The binder covers a patch of ribosomal RNA small subunit methyltransferase G from Eubacteriales where the edge of a β-sheet runs beside a helix. Acidic side chains lie along the helix, the sheet edge and the loop between them, while valines, a tyrosine and lysines make up the neighbouring surface.

Target sequence: MKDVIISELKQKYGEEMTAKMFAYMGKILAANEHINLTAVREEDEFLEKHILDSLTCNDCDEFKAAEVVVDMGTGGGFPGIPLAITNPDKKFVLADSLNKRLKIIEQFAAELCIDNIELLHIRAEDMGQNPAYREKADICVSRAVASLDVLSELCLPLVRKGGYFISYKGDGAEDEFDVAKRAISILGGKLDRIEKPSLKNAYISGHCLLLVKKVAHTPKRFPRKAGAAKKSPIR

The starting binder is a 115-residue nanobody: QLQLVESGGGLVQAGGSMRLSCAASRNILGVTMGWHRQAPGKQRELVAKIKFGKTDYADSVKGRFTISRDNTKNTVYLQMNSLKVEDTAVYYCAAEAGLRDDLYWGQGTQVTVSS

Computed backbone of the complex, before any changes:
């Protein structure tokens, strides 16, 4: 399994990009022994759950065309870091509310010469009201654990009209959309499609990408103040 | 809004040293920070830039100036050694931030090097 994955990554991305992703994995796993960055402790699970899953966005034409990408709630740098390594001509802003994790990502990115990223310690609600970021991204990606209606309020305000919010989801994505469709519409979005990447992934069942097109501007009142989306999702 | 406030400028003799500070109003992790300077009647020019651990310097200051940062204080420094009269200028802190790499400037601090 691992040897096949390595061979496929080398064939698709070349040896240099593959080596960077493995080096990043090694740094995260080593740091995880002292600081709980992820529950994932083994290389095979890390490759499938974090590396391969993150890279599925690369096969979307909308993402291929994007120049400026936000990774909302990047956590340990996923999907942002694998996407930044494999797309050196795109700019990535990796946003998270936990400064300690961003400092670790900053150190590893400097060591690996990943130069196309900005690391932003900010709450999503503050970012979405900040003129430097509001409706400036071609694409916002998120693998954050939250319901789609909440993520849409946090992410759609960052996306320019004509761009996309791409949500990494698993089983139940269609049901989540049914719950969130009113919120998405109010926020200026419209579901374009649910993409199911071809995959042999032993650790993630039902992986998909929800592509929400930004078809209108988000009303100025959104995103609401910190905590409001989670406490009282738009329904 | 990213706001930048410089301090540490003043009068210094040629051959002396001076340290400039730039305090940012928010976290600057991953933000490209730099120092520029503008002498009277001249265009503003890049002096030093720092992104992650990588630094870049104008040829005229290499070996004499050092840019650094303290992320716990959201502050960037310019250590200026072996100062020359030609280093006399208003020094501006700069940040390249946001999705379109917008430039943010401080108000500047005067550095005057006397012979």
């Amino acid at each position: 399994m691992k040897d096949v994955i390595i061979s496929e990554l080398k064939q698709k991305y070349g040896e240099e990009m593959t080596a960077k992703m493995f080096a990043y994995m090694g740094k995260i796993l080593a740091a995880n022994e002292h600081i709980n960055l992820t529950a994932v402790r083994e290389e095979d699970e890390f490759l499938e759950k974090h590396i391969l899953d993150s890279l599925t966005c690369n096969d979307c034409d909308e993402f291929k065309a994007a120049e400026v990408v936000v990774d909302m709630g990047t956590g340990g740098g996923f999907p942002g870091i694998p996407l930044a390594i494999t797309n050196p001509d795109k700019k990535f802003v990796l946003a998270d509310s936990l400064n300690k994790r961003l400092k670790i990502i900053e150190q590893f990115a400097a060591e690996l010469c990943i130069d196309n990223i900005e690391l932003l310690h900010i709450r999503a609600e503050d970012m979405g009201q900040n003129p430097a970021y509001r409706e400036k991204a071609d694409i916002c990606v998120s693998r954050a654990v939250a319901s789609l209606d909440v993520l849409s309020e946090l992410c759609l305000p960052l996306v320019r009209k004509g761009g996309y919010f791409i949500s990494y989801k698993g089983d139940g994505a269609e049901d989540e959309f049914d719950v969130a469709k009113r919120a998405i519409s109010i926020l200026g979005g419209k579901l374009d499609r649910i993409e199911k990447p071809s995959l042999k992934n032993a650790y993630i069942s039902g992986h998909c990408l929800l592509l929400v097109k930004k078809v209108a501007h988000t009303p100025k009142r959104f995103p609401r103040k910190a905590g409001a989306a989670k406490k009282s999702p738009i329904r | 809004q990213l706001q930048l406030v410089e301090s540490g400028g003043g009068l210094v003799q040629a051959g002396g040293s001076m340290r400039l500070s730039c305090a940012a109003s928010r976290n600057i992790l991953g933000v490209t920070m730099g120092w520029h300077r503008q002498a009277p009647g001249k265009q503003r020019e890049l002096v030093a830039k720092i992104k992650f651990g990588k630094t870049d310097y104008a040829d005229s200051v290499k070996g004499r100036f050092t840019i650094s940062r303290d992320n716990t204080k959201n502050t960037v420094y310019l250590q200026m050694n072996s100062l020359k009269v030609e280093d006399t200028a208003v020094y501006y802190c700069a940040a390249e931030a946001g999705l379109r790499d917008d430039l943010y400037w401080g108000q500047g601090t005067q550095v005057t090097v006397s012979s």

All structures and binding effects described here are computed, not measured. Residues are numbered sequentially along each chain, without an antibody numbering scheme. At the start, CDR1 lies against the target's helix and sheet edge near E106 and E118, CDR2 sits by target D115, and CDR3 reaches target K91, V93 and Y133. Each variant is made from the running best and compared with it.

G98W, in CDR3, is predicted to bind far worse. The glycine backbone hydrogen-bonds to target K91, E118 and Y133, whereas the tryptophan variant cannot be placed reliably on the target. A backbone this close to the surface probably leaves no room for an indole ring. The starting design remains the running best.

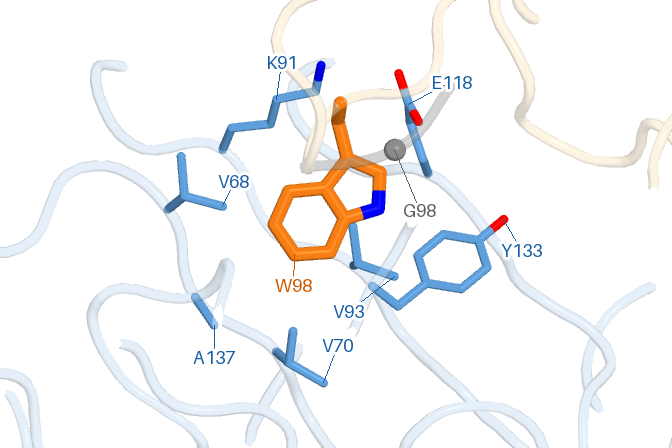
G98W near target K91, E118 and Y133, with the old side chain gray, the new one orange and target residues blue. The close-ups each come from a single predicted structure, whose polar contacts are dashed; only those that persist from model to model count as bonds in the text.

With F52N/D101N, computed binding goes up, and both mutations are carried forward. In CDR2, F52 lay against target E106, A109, A110, D115 and I117; the smaller N52 touches A110 and hydrogen-bonds to the I114 backbone. In CDR3, N101 replaces a salt bridge to target K91 with a hydrogen bond. Binder L29 also gains contact with target L119. Neither mutation is tested alone, so the gain belongs to the pair.

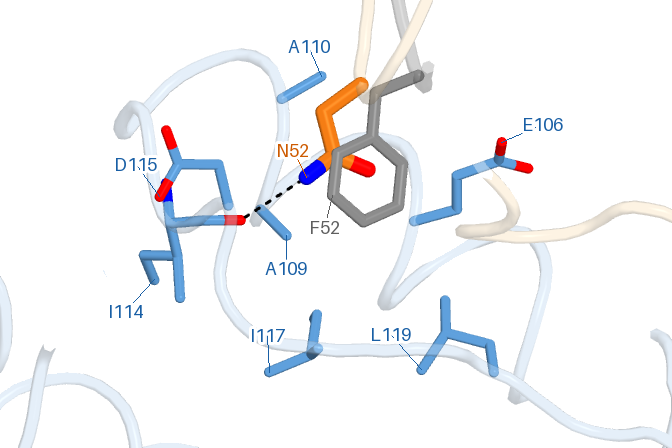
F52N beside target A110, I114 and D115.

K51D, in CDR2, is expected to hurt badly. The lysine rests on target D115 and hydrogen-bonds to its backbone, and with aspartate no dependable binding mode emerges. Repulsion between neighbouring carboxylates is a plausible cause.

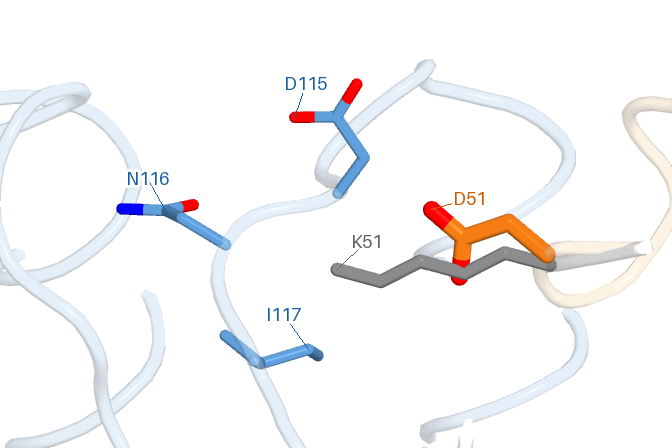
K51D laid onto the earlier pose, near target D115, N116 and I117.

The predicted effect of K51I/K54Y is negative. Isoleucine loses the hydrogen bond to the target D115 backbone and only grazes that residue. Also in CDR2, position 54 trades a faint contact with target C113 for an equally faint one with D115. The missing hydrogen bond may explain the decline, though the tyrosine could contribute.

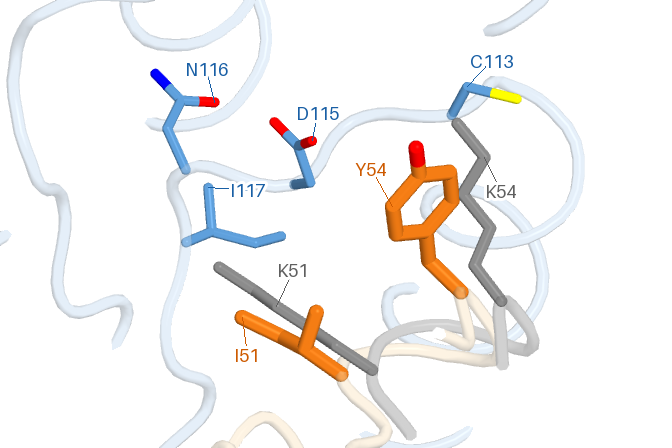
K51I/K54Y with target C113, D115 and I117.

For G30R, in CDR1, computed binding goes down sharply. The glycine sits just within reach of target E106, I117, E118 and L119, and the arginine variant has no trustworthy docked position. The gap is probably too narrow for a long side chain, even one whose charge complements the nearby glutamates.

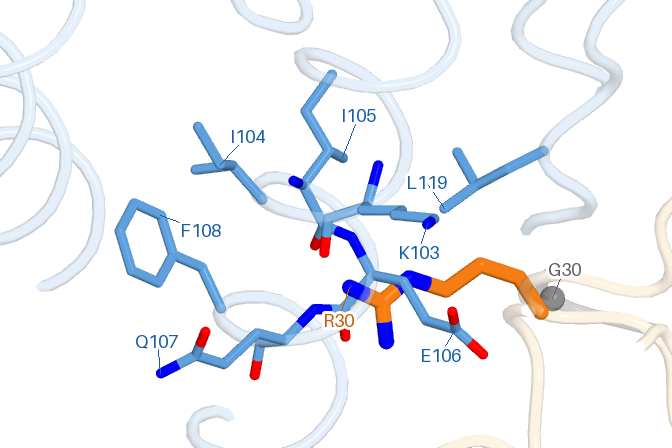
G30R laid onto the earlier pose, near target K103, E106 and L119.

L29V/G98H is predicted to be very harmful. L29, in CDR1, nestles against target L102, K103, E106 and L119 and pairs its backbone with that of L119, while G98 bonds to target K91 and E118. The variant's placement is too uncertain to read contacts from, and either mutation could be responsible.

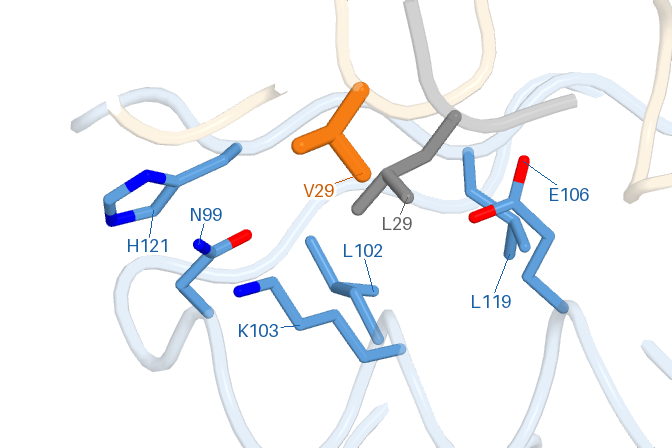
L29V among target L102, K103, E106 and L119.

L29Y is predicted to bind far better and becomes the running best. Tyrosine keeps contact with target E106 and L119 but leaves L102 and K103 for A109, A110 and I117, hydrogen-bonding to the backbones of A109, A110 and I114. A ring tipped with a hydroxyl seems well suited to this groove, which has nonpolar walls and accessible backbone at the helix end. Binder N27 gains contacts with target E106 and L119, although binder K51 loses its bond to D115 and binder R69 its salt bridge to E106.

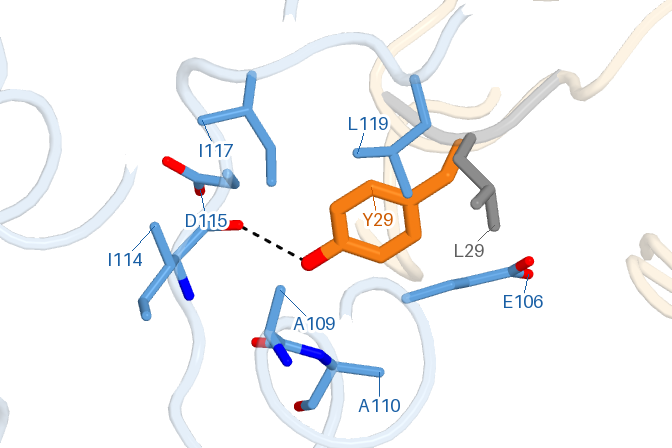
L29Y with the old binder laid onto the new pose, near target A109, A110, I114 and I117.

V31E, in CDR1, has a strongly negative predicted effect. Valine leans on target E118, and the glutamate variant finds no convincing fit. Like charges would meet here, which probably accounts for the loss.

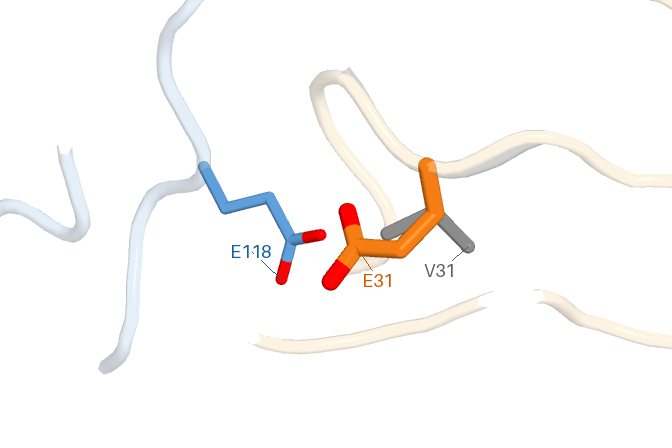
V31E laid onto the earlier pose, next to target E118.

K54R is predicted to be harmless but brings no gain, so lysine stays. In the running best, K54 now forms a salt bridge with target D115, and arginine simply reproduces it.

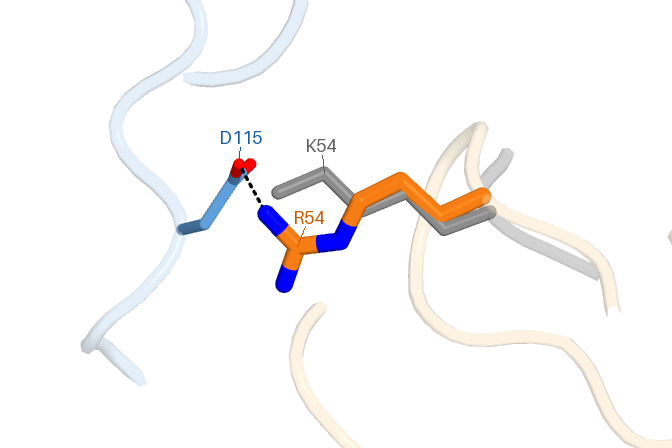
K54R next to target D115.

G30M is expected to hurt considerably. Where glycine only brushed target I117 and E118, methionine presses against both, as well as E106 and L119. The rest of CDR1 rearranges: R26 loses its hydrogen bond to target Y133, N27 lets go of target E106 and L119, and Y29 picks up target N99 and L102. As with arginine, bulk here appears to disturb the loop's fit.

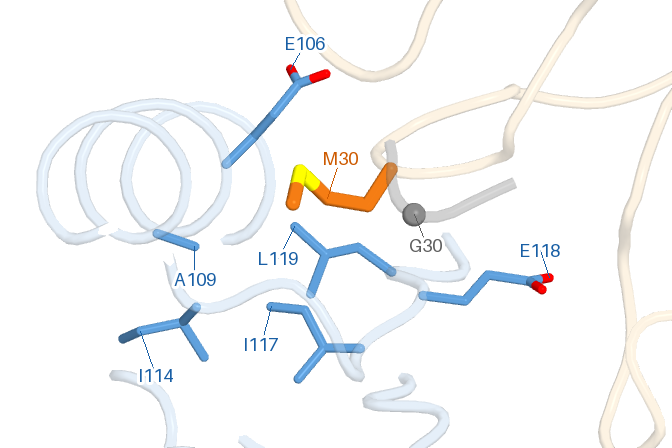
G30M among target E106, I117, E118 and L119.

Computed binding falls steeply with the CDR3 pair N101R/Y104L. Arginine gives up the hydrogen bond to target K91 and brings a positive charge near that lysine, while leucine loses the tyrosine's light touch on target A132. Binder G98 also loses its bond to target E118. Charge repulsion may unsettle the loop, but the two mutations are not separated.

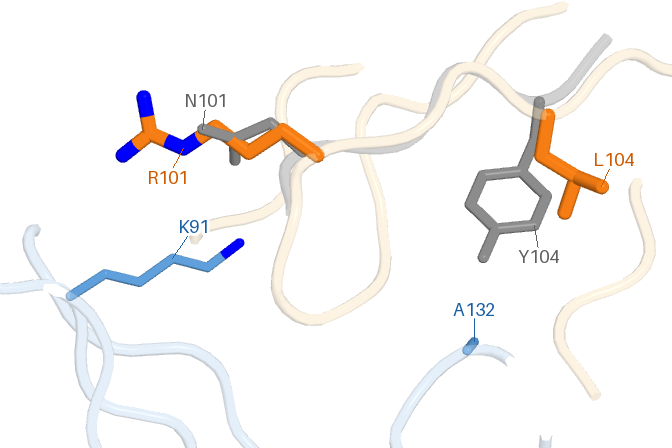
N101R/Y104L with target K91 and A132.

G98V is predicted to bind much worse. Valine adds packing against target V68, K91, V93 and E118 and keeps the backbone hydrogen bond to E118, but loses the one to K91. Binder L99 comes off target V68, and binder R26 no longer bonds to Y133. Even a modest side chain seems to disrupt the close approach that glycine allows.

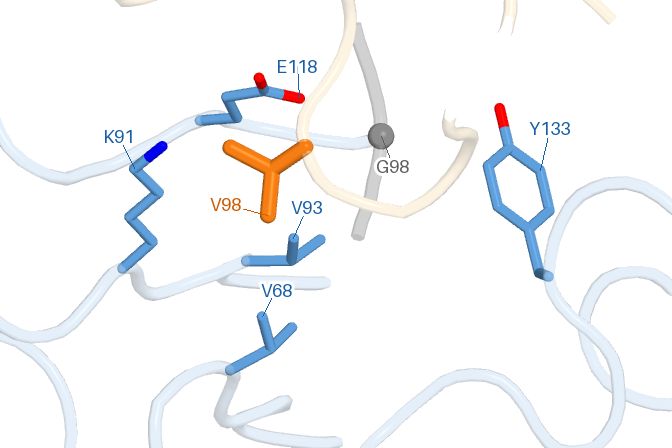
G98V among target V68, K91, V93 and E118.

G53R, in CDR2, is expected to help and is carried forward. Glycine made no lasting contact, whereas arginine lies against target C113 and forms a salt bridge with D115. Binder N52 also gains a hydrogen bond to D115. These additions at the acidic loop apparently outweigh lost contacts between binder N71 and target K103 and between binder L99 and target V68.

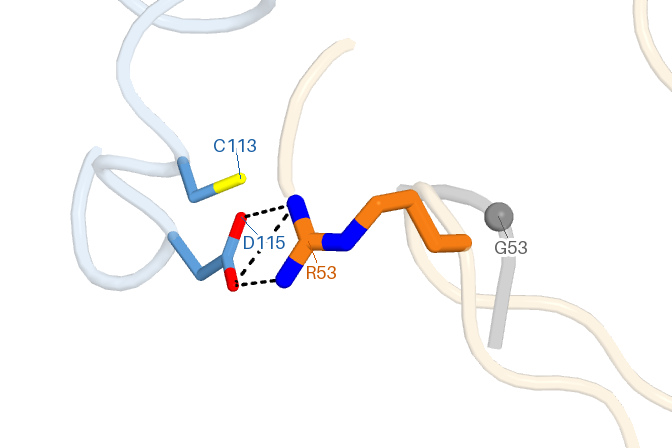
G53R beside target C113 and D115.

The predicted effect of G30A/G98S is strongly negative. The glycines lay close to target I117 and E118 and to K91 and E118, respectively, and without them the complex cannot be modelled with confidence. Both replacements are small, suggesting that at least one site has very little room or needs glycine's backbone flexibility.

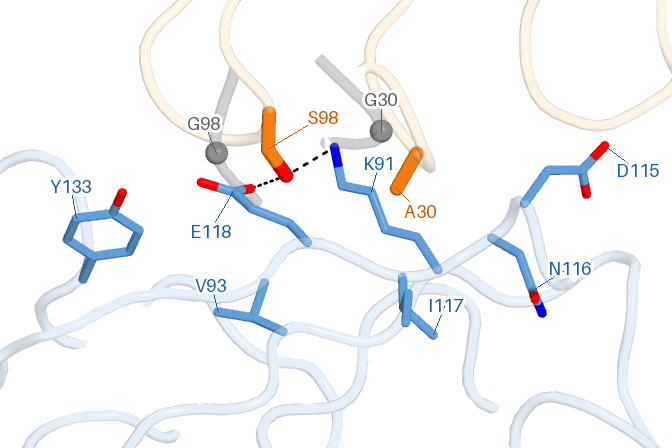
G30A/G98S near target K91, I117 and E118.

R26Q, in CDR1, leaves computed binding about level, and arginine is retained. R26 forms a salt bridge with target E118, touches L120, and hydrogen-bonds to Y133 and the L119 backbone; glutamine merely skims L120 and Y133. Binder N71 and L99 regain their contacts with target K103 and V68, but the contacts do not fully explain why so little changes.

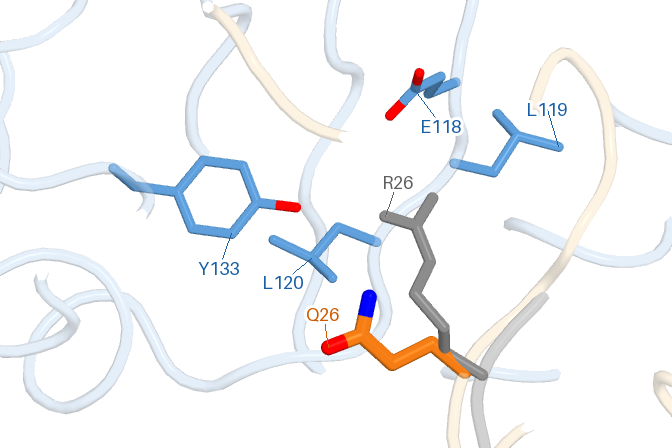
R26Q near target E118, L119, L120 and Y133.

G98I/Y104F is predicted to be very harmful. Like valine, isoleucine contacts target V68, K91, V93 and E118 but forfeits the backbone bond to K91. Phenylalanine loses the slight contact with target A132, and binder R26, N71 and R100 each lose hydrogen bonding to the target. The resemblance to G98V points to position 98 without isolating it.

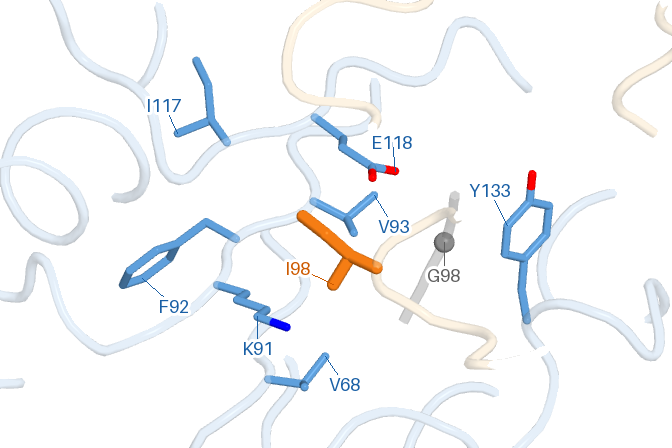
G98I among target V68, K91, V93 and E118.

The best design overall carries L29Y/F52N/G53R/D101N. It is predicted to bind far better than the start, and its interface is modelled with confidence.

Final sequence: QLQLVESGGGLVQAGGSMRLSCAASRNIYGVTMGWHRQAPGKQRELVAKIKNRKTDYADSVKGRFTISRDNTKNTVYLQMNSLKVEDTAVYYCAAEAGLRNDLYWGQGTQVTVSS

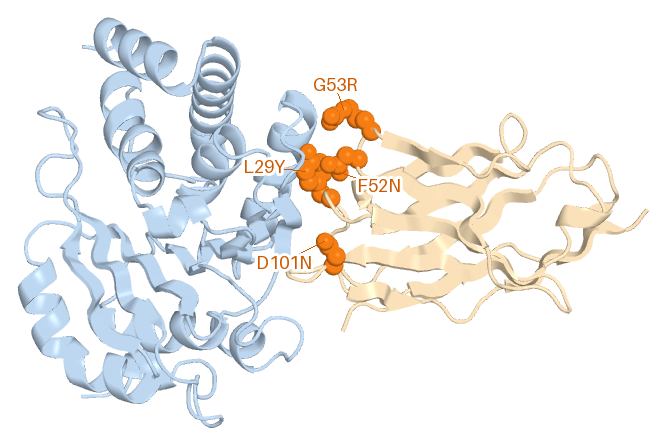
The final complex, with the target pale blue, the binder pale orange and side chains that differ from the start as orange spheres.

The predictions favor a binder that fills the groove between the target's helix and sheet with tyrosine at position 29 and meets target D115 with positive charge, notably arginine at 53; lysine and arginine serve equally at 54. Asparagines at 52 and 101 are favored as a pair, ending up hydrogen-bonded to target D115 and K91. Binder N27 and N71 hold target E106, and binder L99 covers the nonpolar patch around V70, V93 and Y133, though these three positions are never varied. Position 26 accepts glutamine as well as arginine.

The predictions also favor keeping glycine at binder positions 30 and 98, since every variant with a side chain at either is computed to bind far worse, even when it adds packing. They argue against acidic residues at 31 and 51, which face target E118 and D115, and against the pairs K51I/K54Y and N101R/Y104L.